# Mutations in a nanobody designed against antibiotic biosynthesis monooxygenase

The target was antibiotic biosynthesis monooxygenase from Bacteroidota.

Target sequence: MIRIVKMTFKTEMIDQFIEVFEGAKPKIEALPGCSKVDLIQEINDPRIIMTQSIWESPEALEEYRHSELFKSTWAKTKILFDDKPQAWSLEKIR

Starting nanobody, numbered sequentially: QVQLQESGGGLVQAGGSLRLSCTTSGRIPDDFSISWFRQAPGEEREFVGAIFWITGGTDYADSVKGRFTISRDNAKNTFYLQMNSLKTEDTAVYYCAALVRWGREITDWDLYWGQGTQVTVSS

Modelled complex:
């Protein structure tokens, strides 16, 4: 399962978000059922940044969502937003 | 709506201690955490630490580990930040915040803020 989370940051907060992500990335990738978490950015608007993560199941993602790691990481991230986030849980259908 | 109120701020000498309180009101589902943030003048808001309701676990920023302790009093819907061995660089407005899960989707997580309380550490 591919998880995409789209975030839009205040321009001055982009570096702070990247720092938060770098602290969380190895911890999230160490969780059962998570294989990878990448950060990708819109070419024309650097304020738009997405996480692309790979989970073995929707249940594995849900266990992360209940974790202290998620709550701490999300609280630190949410204060940096300039617009509402969007998220998708995706299956490869080809 | 979830409402938060900080109290206990004030002036303290370096090396001293101070305890902040965060009182919550309104209906809160069990899946939440209380976090403390701080903001010095001209600086960005900085994470201090958190306590997780379901587990009672805590998390702290490296700059405050061993000096600050977060605890709770469930009978009074109150959360505490005990600050020991205070330094002048701890001078800031301190905010409590609640991260509350209302649903399964990430957009169903809301962050509620108190108004802040000033802590001033003099040398």
């Amino acid at each position: 399962m591919i998880r995409i989370v789209k975030m839009t940051f205040k321009t001055e907060m982009i570096d702070q978000f990247i720092e938060v992500f770098e602290g969380a990335k190895p911890k999230i990738e160490a969780l059962p059922g998570c294989s990878k978490v990448d950060l990708i950015q819109e070419i024309n608007d650097p304020r738009i940044i997405m996480t692309q993560s790979i989970w073995e199941s929707p249940e594995a993602l849900e266990e992360y969502r209940h974790s202290e790691l998620f709550k701490s990481t999300w609280a630190k991230t949410k204060i940096l937003f300039d617009d509402k986030p969007q998220a998708w849980s995706l299956e490869k259908i080809r | 709506q979830v409402q938060l109120q900080e109290s206990g701020g004030g002036l303290v000498q370096a090396g001293g201690s101070l305890r902040l309180s965060c009182t919550t009101s309104g209906r809160i589902p069990d899946d939440f955490s209380i976090s403390w943030f701080r903001q010095a003048p001209g600086e960005e808001r900085e994470f201090v630490g958190a306590i997780f309701w379901i587990t009672g676990g805590t998390d702290y920023a490296d700059s405050v580990k061993g000096r600050f302790t977060i605890s709770r009093d469930n009978a009074k819907n109150t959360f505490y930040l005990q600050m020991n061995s205070l330094k002048t660089e701890d001078t800031a407005v301190y905010y409590c915040a609640a991260l509350v899960r209302w649903g399964r989707e990430i957009t169903d997580w809301d962050l509620y803020w108190g108004q802040g309380t000033q802590v001033t550490v003099s040398s």

All structures and effects on binding were predicted computationally, and none was measured.

## T55S

The nanobody's T55, in CDR2, hydrogen-bonded to target E68. Should it become serine, the prediction ran, recognition would continue essentially unaltered, so the starting sequence remained the working design. S55 kept the hydrogen bond, suggesting that threonine's methyl group added little.

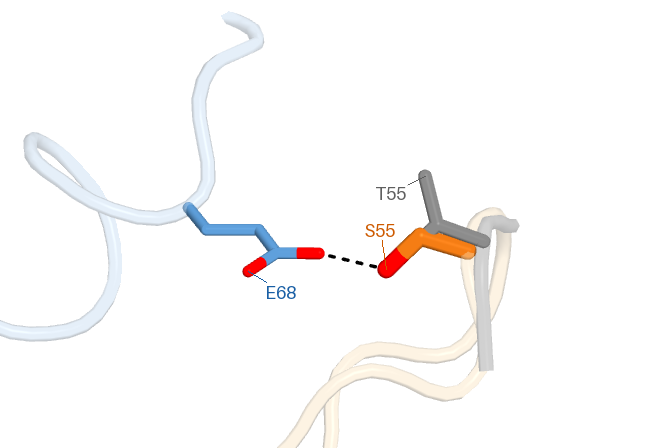
T55S beside target E68, with the old side chain in gray, the new one in orange and the target in blue. Here and below, any dashes link polar atoms that lie close in one sampled model; the description keeps to bonds found in a majority of the models.

## I106P

In CDR3, I106 rested against target V5, F70 and W74. Our calculations indicated that proline favored complex formation, and this variant became the working design. P106 lay against target A87 and made a backbone hydrogen bond to R65. Elsewhere, nanobody T55 packed against target E68 and nanobody E44 approached the like-charged target E12, while nanobody S33 and W109 lost, respectively, packing with target K71 and a backbone bond to K78. Replacing isoleucine may have let the loop settle more favorably.

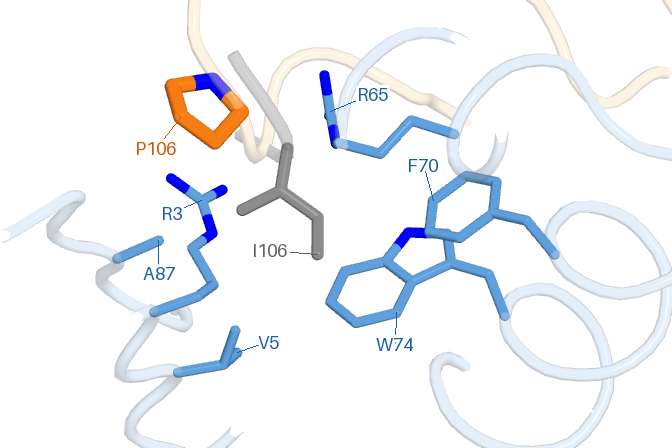
I106P among target R3, V5, R65, F70, W74 and A87.

## F32W/D59R/L99F

F32 in CDR1 grazed target K71, against which L99 of CDR3 packed. D59 in CDR2 hydrogen-bonded to target S72 and formed a salt bridge with K76. We judged the variant a heavy loss for predicted binding and discarded it. No reliable complex emerged. Arginine may have repelled target K76, although the larger aromatic residues could also have caused crowding.

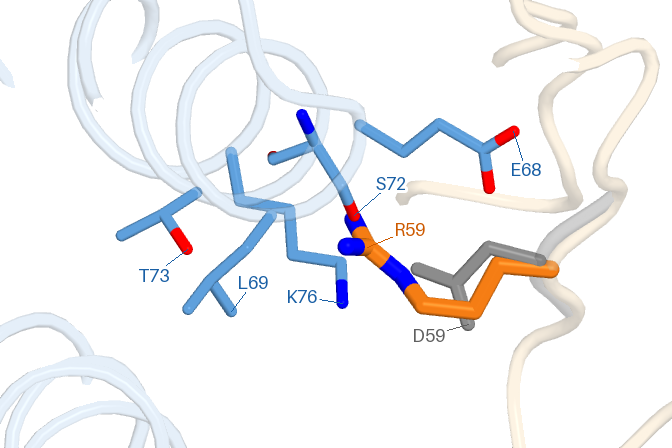
D59R, overlaid on the earlier pose, near target E68, S72 and K76.

## D31E/F52L/R101K

D31 in CDR1 bonded to target H66 and K71, F52 in CDR2 covered target E68, K71 and S72, and R101 in CDR3 bonded to target E62 and H66. Should these mutations be made, recognition was expected to deteriorate sharply, and none was kept. The nanobody could not be placed with confidence. Since every charge was preserved, side-chain length or shape probably mattered.

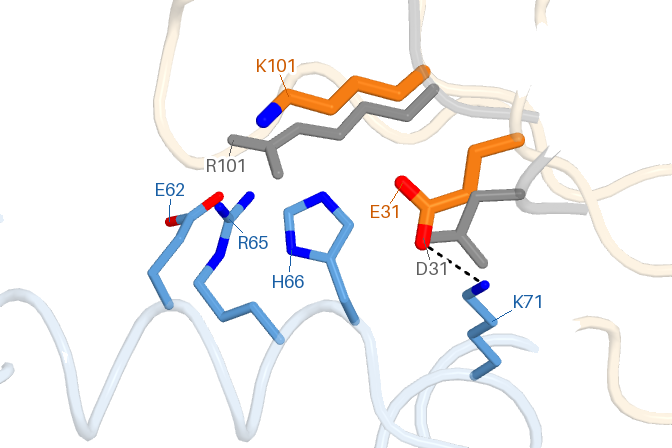
R101K and D31E with target E62, R65, H66 and K71.

## S35G/L99V/D110T

S35 in CDR1 and D110 in CDR3 lightly contacted target A75 and K78, respectively, while nanobody L99 leaned on target K71. Our calculations indicated that the combination strongly disfavored complex formation, and it was dropped. The binding geometry was uncertain. A looser backbone, shorter hydrophobic reach or lost charge could each have contributed.

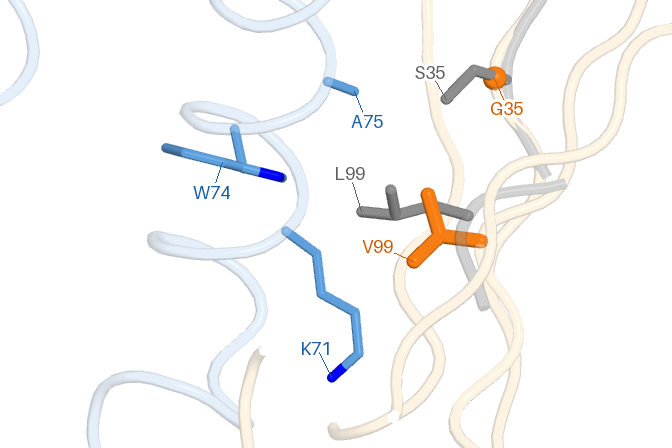
L99V and S35G, overlaid on the earlier pose, with target K71, W74 and A75.

## D31N/D59N/L99Y

The nanobody's D31 and D59 formed salt bridges with target K71 and K76, respectively, and its L99 also touched K71. We counted this variant a severe setback for modelled binding and set it aside. No dependable pose was found. Asparagine resembles aspartate but lacks its charge, so weaker attraction to the lysines was plausible, though inseparable from tyrosine's added bulk.

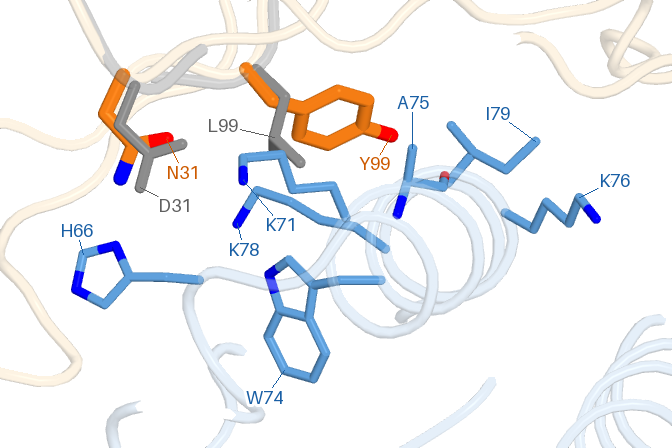
L99Y and D31N, overlaid on the earlier pose, with target residues including H66, K71 and W74.

## D59Y

Nanobody D59, the partner of target S72 and K76, was mutated alone. Should tyrosine replace it, recognition was predicted to deteriorate greatly, so aspartate stayed. New contacts could not be assigned, but the result suggested that this site needed a compact, negatively charged side chain.

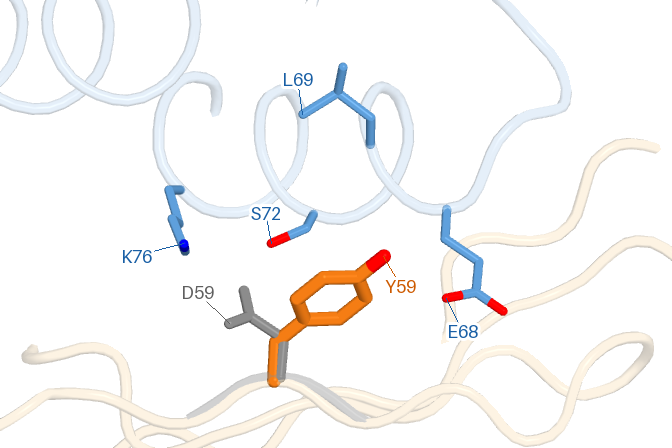
D59Y, overlaid on the earlier pose, with target E68, L69, S72 and K76.

## P106W

P106 in CDR3 touched target A87 and bonded through its backbone to R65. Our calculations indicated that tryptophan was roughly neutral toward complex formation, and proline was retained. W106 lay against target R3 and S89 instead. The new packing may have offset what was lost, and proline's rigidity did not appear essential.

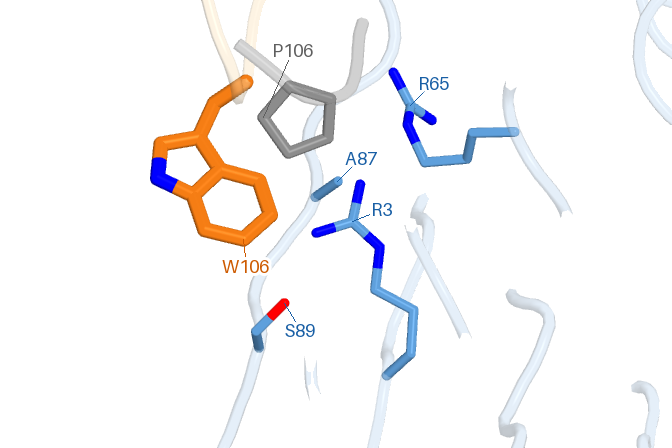
P106W with target R3, R65, A87 and S89.

## D30S/S33A/T107P

In CDR1, D30 had no persistent contact and S33 skimmed target K71; in CDR3, T107 rested on target P85. We rated the variant a gain for predicted binding, and it became the working design. S30 and P107 made no lasting contacts and A33 stayed marginal, but nanobody D110 gained a salt bridge with target K78. The benefit may have come indirectly through loop shape, and no single mutation could be credited.

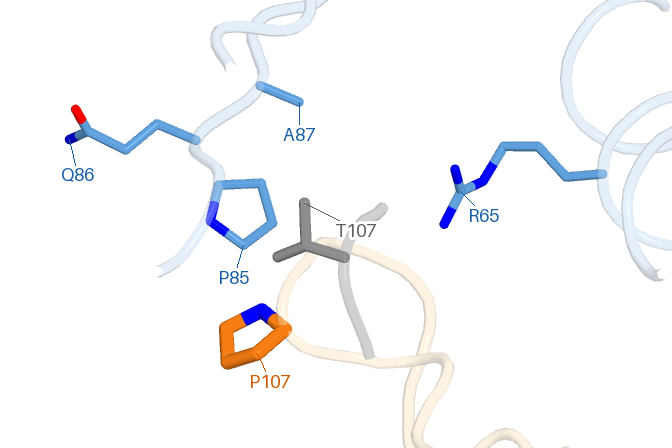
T107P with target R65, P85, Q86 and A87.

## A33Q

The newly introduced A33 of CDR1 only brushed target K71. Should glutamine take its place, recognition was expected to deteriorate markedly, so alanine remained. Q33 packed against target K71 and hydrogen-bonded to the S72 backbone, yet nanobody P106 lost its packing with target A87, and nanobody D110 its bridge to target K78. The longer side chain probably made local contacts at the expense of the fit of CDR3.

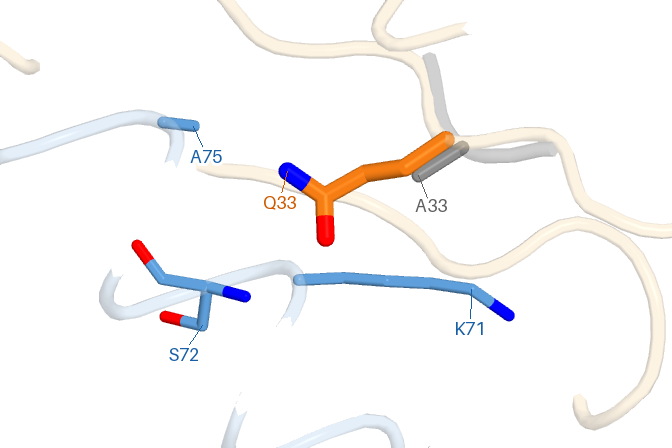
A33Q with target K71, S72 and A75.

## F32N/G57A/R104N

These nanobody residues made only glancing contacts: F32 with target K71, G57 in CDR2 with target E68, and R104 in CDR3 with target E62 and R65. Our calculations indicated that the mutations disfavored complex formation, and they were not retained. N32 and A57 remained peripheral, while N104 had no stable partner. These small changes explained little, although removing a positive charge near target E62 might have contributed.

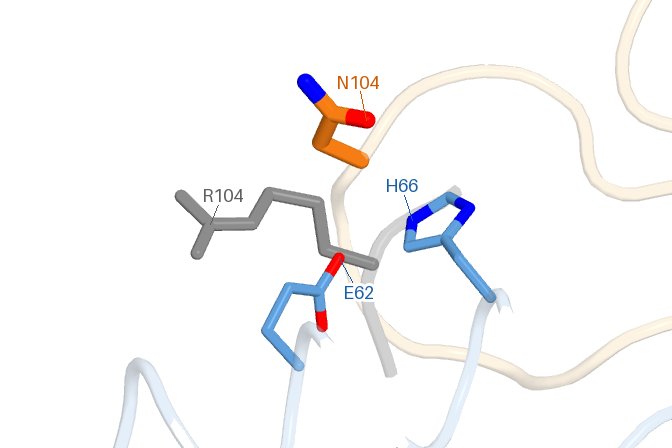
R104N with target E62 and H66.

## G57N/D108L/L111F

Nanobody G57 sat at the edge of target E68. In CDR3, D108 formed a salt bridge with target R65, and L111 lay along target K78. We judged the variant a major loss for computed binding and rejected it. No trustworthy complex was obtained. Leucine in a charged environment, or extra bulk at either other position, could have been responsible.

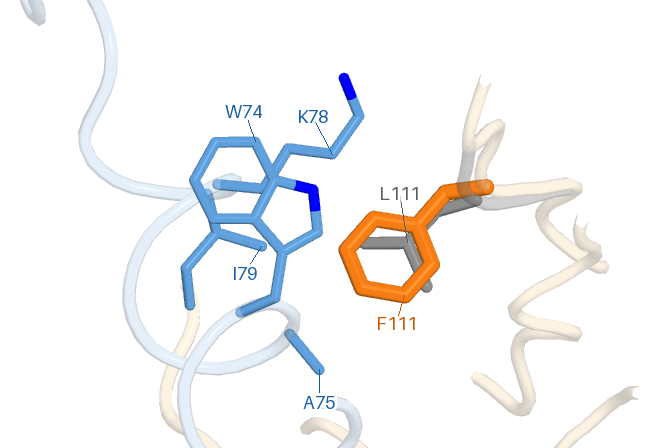
L111F, overlaid on the earlier pose, with target W74, A75, K78 and I79.

## D59T/E105W/W109F

Nanobody D59 engaged target S72 and K76. In CDR3, E105 paired with target R3, while W109 packed against target R65, F70 and K71 and hydrogen-bonded to the R65 backbone. Should all three be mutated in this way, recognition was predicted to deteriorate steeply, so the working design stood. The pose was unresolved. Losing the acidic groups and the indole's hydrogen-bond donor offered possible, overlapping causes.

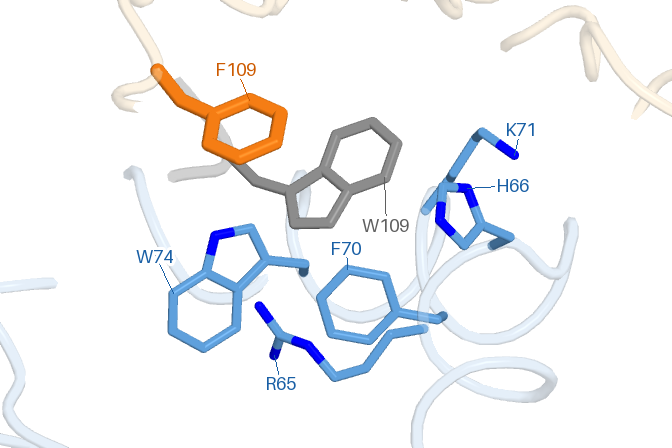
W109F, overlaid on the earlier pose, with target R65, H66, F70, K71 and W74.

## A33Q/D59L/P106Y

On the nanobody, A33 grazed target K71, D59 bonded to target S72 and K76, and P106 touched target A87. Our calculations indicated that the variant greatly disfavored complex formation, and it was abandoned. Its contacts could not be read reliably. A33Q had already been damaging alone, and leucine, unable to make aspartate's polar bonds, probably added to the penalty.

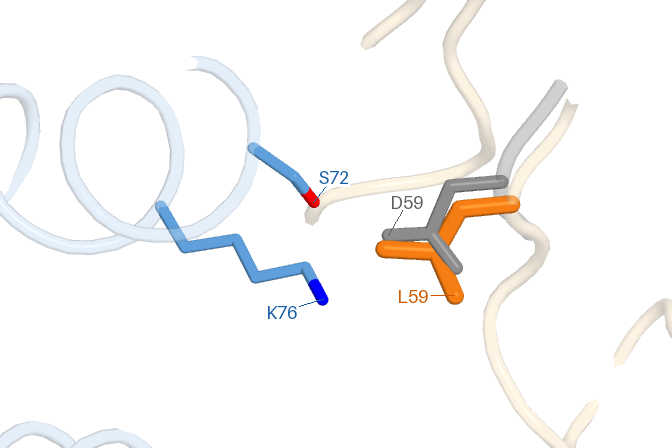
D59L, overlaid on the earlier pose, with target S72 and K76.

## D110G

D110 in CDR3 formed a salt bridge with target K78. We counted glycine a large loss for predicted binding and kept aspartate. No convincing arrangement emerged. Because earlier designs had formed modelled complexes without this bridge, glycine may also have loosened the loop between the nanobody's contacting residues W109 and L111.

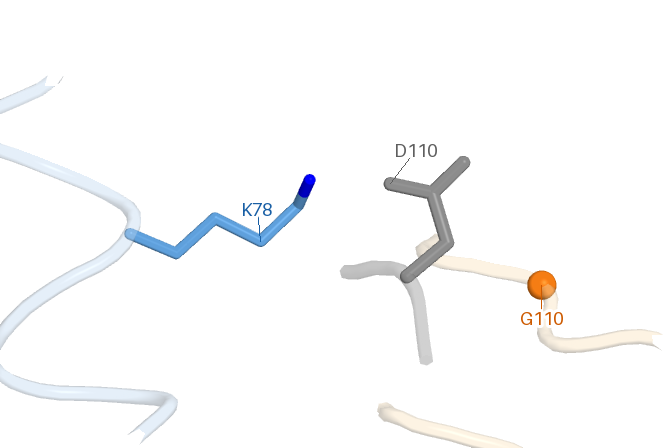
D110G, overlaid on the earlier pose, with target K78.

## P29D/G57S/P106G

P29 in CDR1 had no regular partner, nanobody G57 scarcely reached target E68, and nanobody P106 rested on target A87. Should these mutations be made, recognition was expected to deteriorate, and they were not carried forward. S57 gained a hydrogen bond to target E68, but D29 and G106 held no contacts, and nanobody F52 lost its packing with target S72. Added flexibility in CDR3 may have outweighed the new bond.

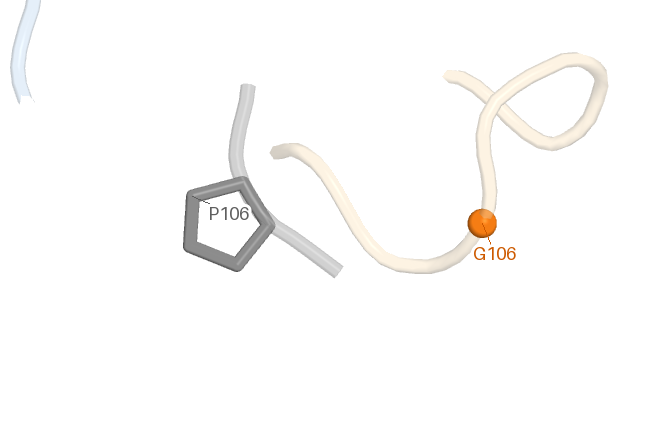
P106G, with the earlier nanobody overlaid on the new pose and no target residue near enough to draw.

## R101G/W102R/P106D

In CDR3, R101 bridged to target E62 and hydrogen-bonded to H66, but lay near the target's like-charged R65. Nanobody W102 had no lasting contact, and P106 touched target A87. Our calculations indicated that the combination favored complex formation, and it became the working design.

G101 and R102 had no stable partners, while D106 made a backbone hydrogen bond to target R65. Nanobody F47, R104 and P107 gained packing with target A75, E62 and Q86, respectively, whereas nanobody D108 and W109 lost their contacts with target R65. Relief of repulsion near R65 and a resettled loop may have compensated, but the mutations were not tested separately.

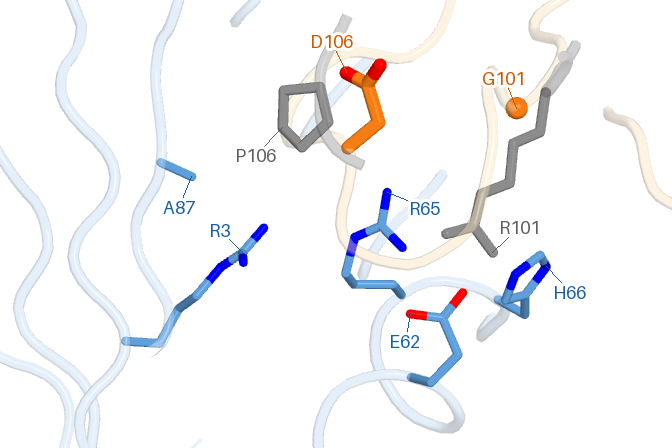
P106D and R101G with target R3, E62, R65, H66 and A87.

## D59Y with the altered CDR3

Nanobody D59 still bonded to target S72 and K76. We judged tyrosine a heavy loss for modelled binding, and aspartate was retained. Again no reliable complex was found, suggesting that the changes in CDR3 had not relaxed the need for a small acidic residue here.

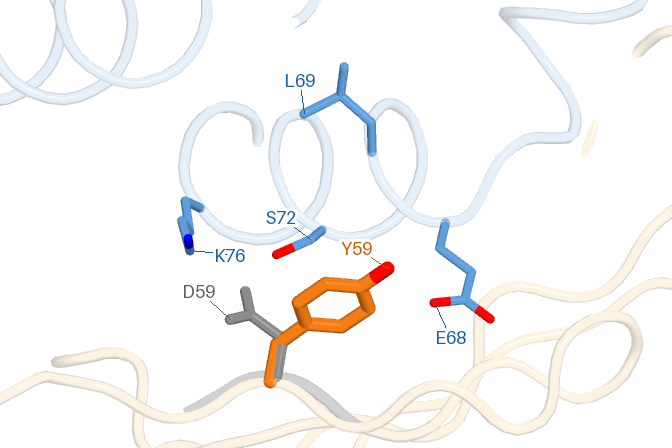
D59Y, overlaid on the preceding design's pose, with target E68, L69, S72 and K76.

## What the predictions favored

The best design carried D30S/S33A/R101G/W102R/I106D/T107P. It was predicted to bind far better than the starting nanobody, through a confidently modelled interface.

Final sequence: QVQLQESGGGLVQAGGSLRLSCTTSGRIPSDFAISWFRQAPGEEREFVGAIFWITGGTDYADSVKGRFTISRDNAKNTFYLQMNSLKTEDTAVYYCAALVGRGREDPDWDLYWGQGTQVTVSS

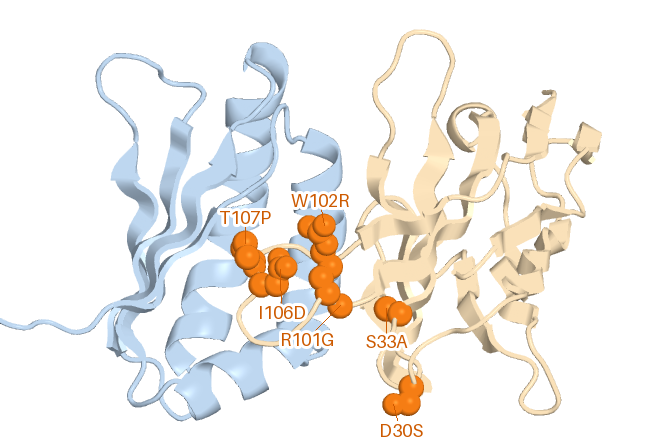
The final complex, with the target in pale blue, the nanobody in pale orange and side chains differing from the start as orange spheres.

The predictions favored a binder that met the target's lysines with acidic side chains. Nanobody D31, D59 and D108 paired with target K71, K76 and K78 and hydrogen-bonded to target H66, S72 and W74, respectively. The evidence was strongest for D59, since every variant replacing it fared far worse, although only tyrosine was tested alone.

Aromatic and aliphatic side chains covered the target's helical surface. Nanobody F52 lay over target E68, K71 and S72, and nanobody W109 over target H66, F70 and K71, while the nanobody's L99 and L111 met target K71 and K78. Framework residues F37, F47 and W113, never mutated, together covered target A75, K76 and I79.

Elsewhere in CDR3, the favored design paired R104 with target E59, bonded E105 and D106 to target R3 and R65 through the backbone, and set P107 against target P85 to A87. Nanobody position 106 accommodated quite different residues, and position 55 accepted either small hydroxyl side chain. The predictions argued against glutamine in place of a small residue at nanobody position 33, glycine at 110 and the loss of aspartate at 59, and they did not reward new hydrogen bonds in variants such as A33Q that gave up established packing.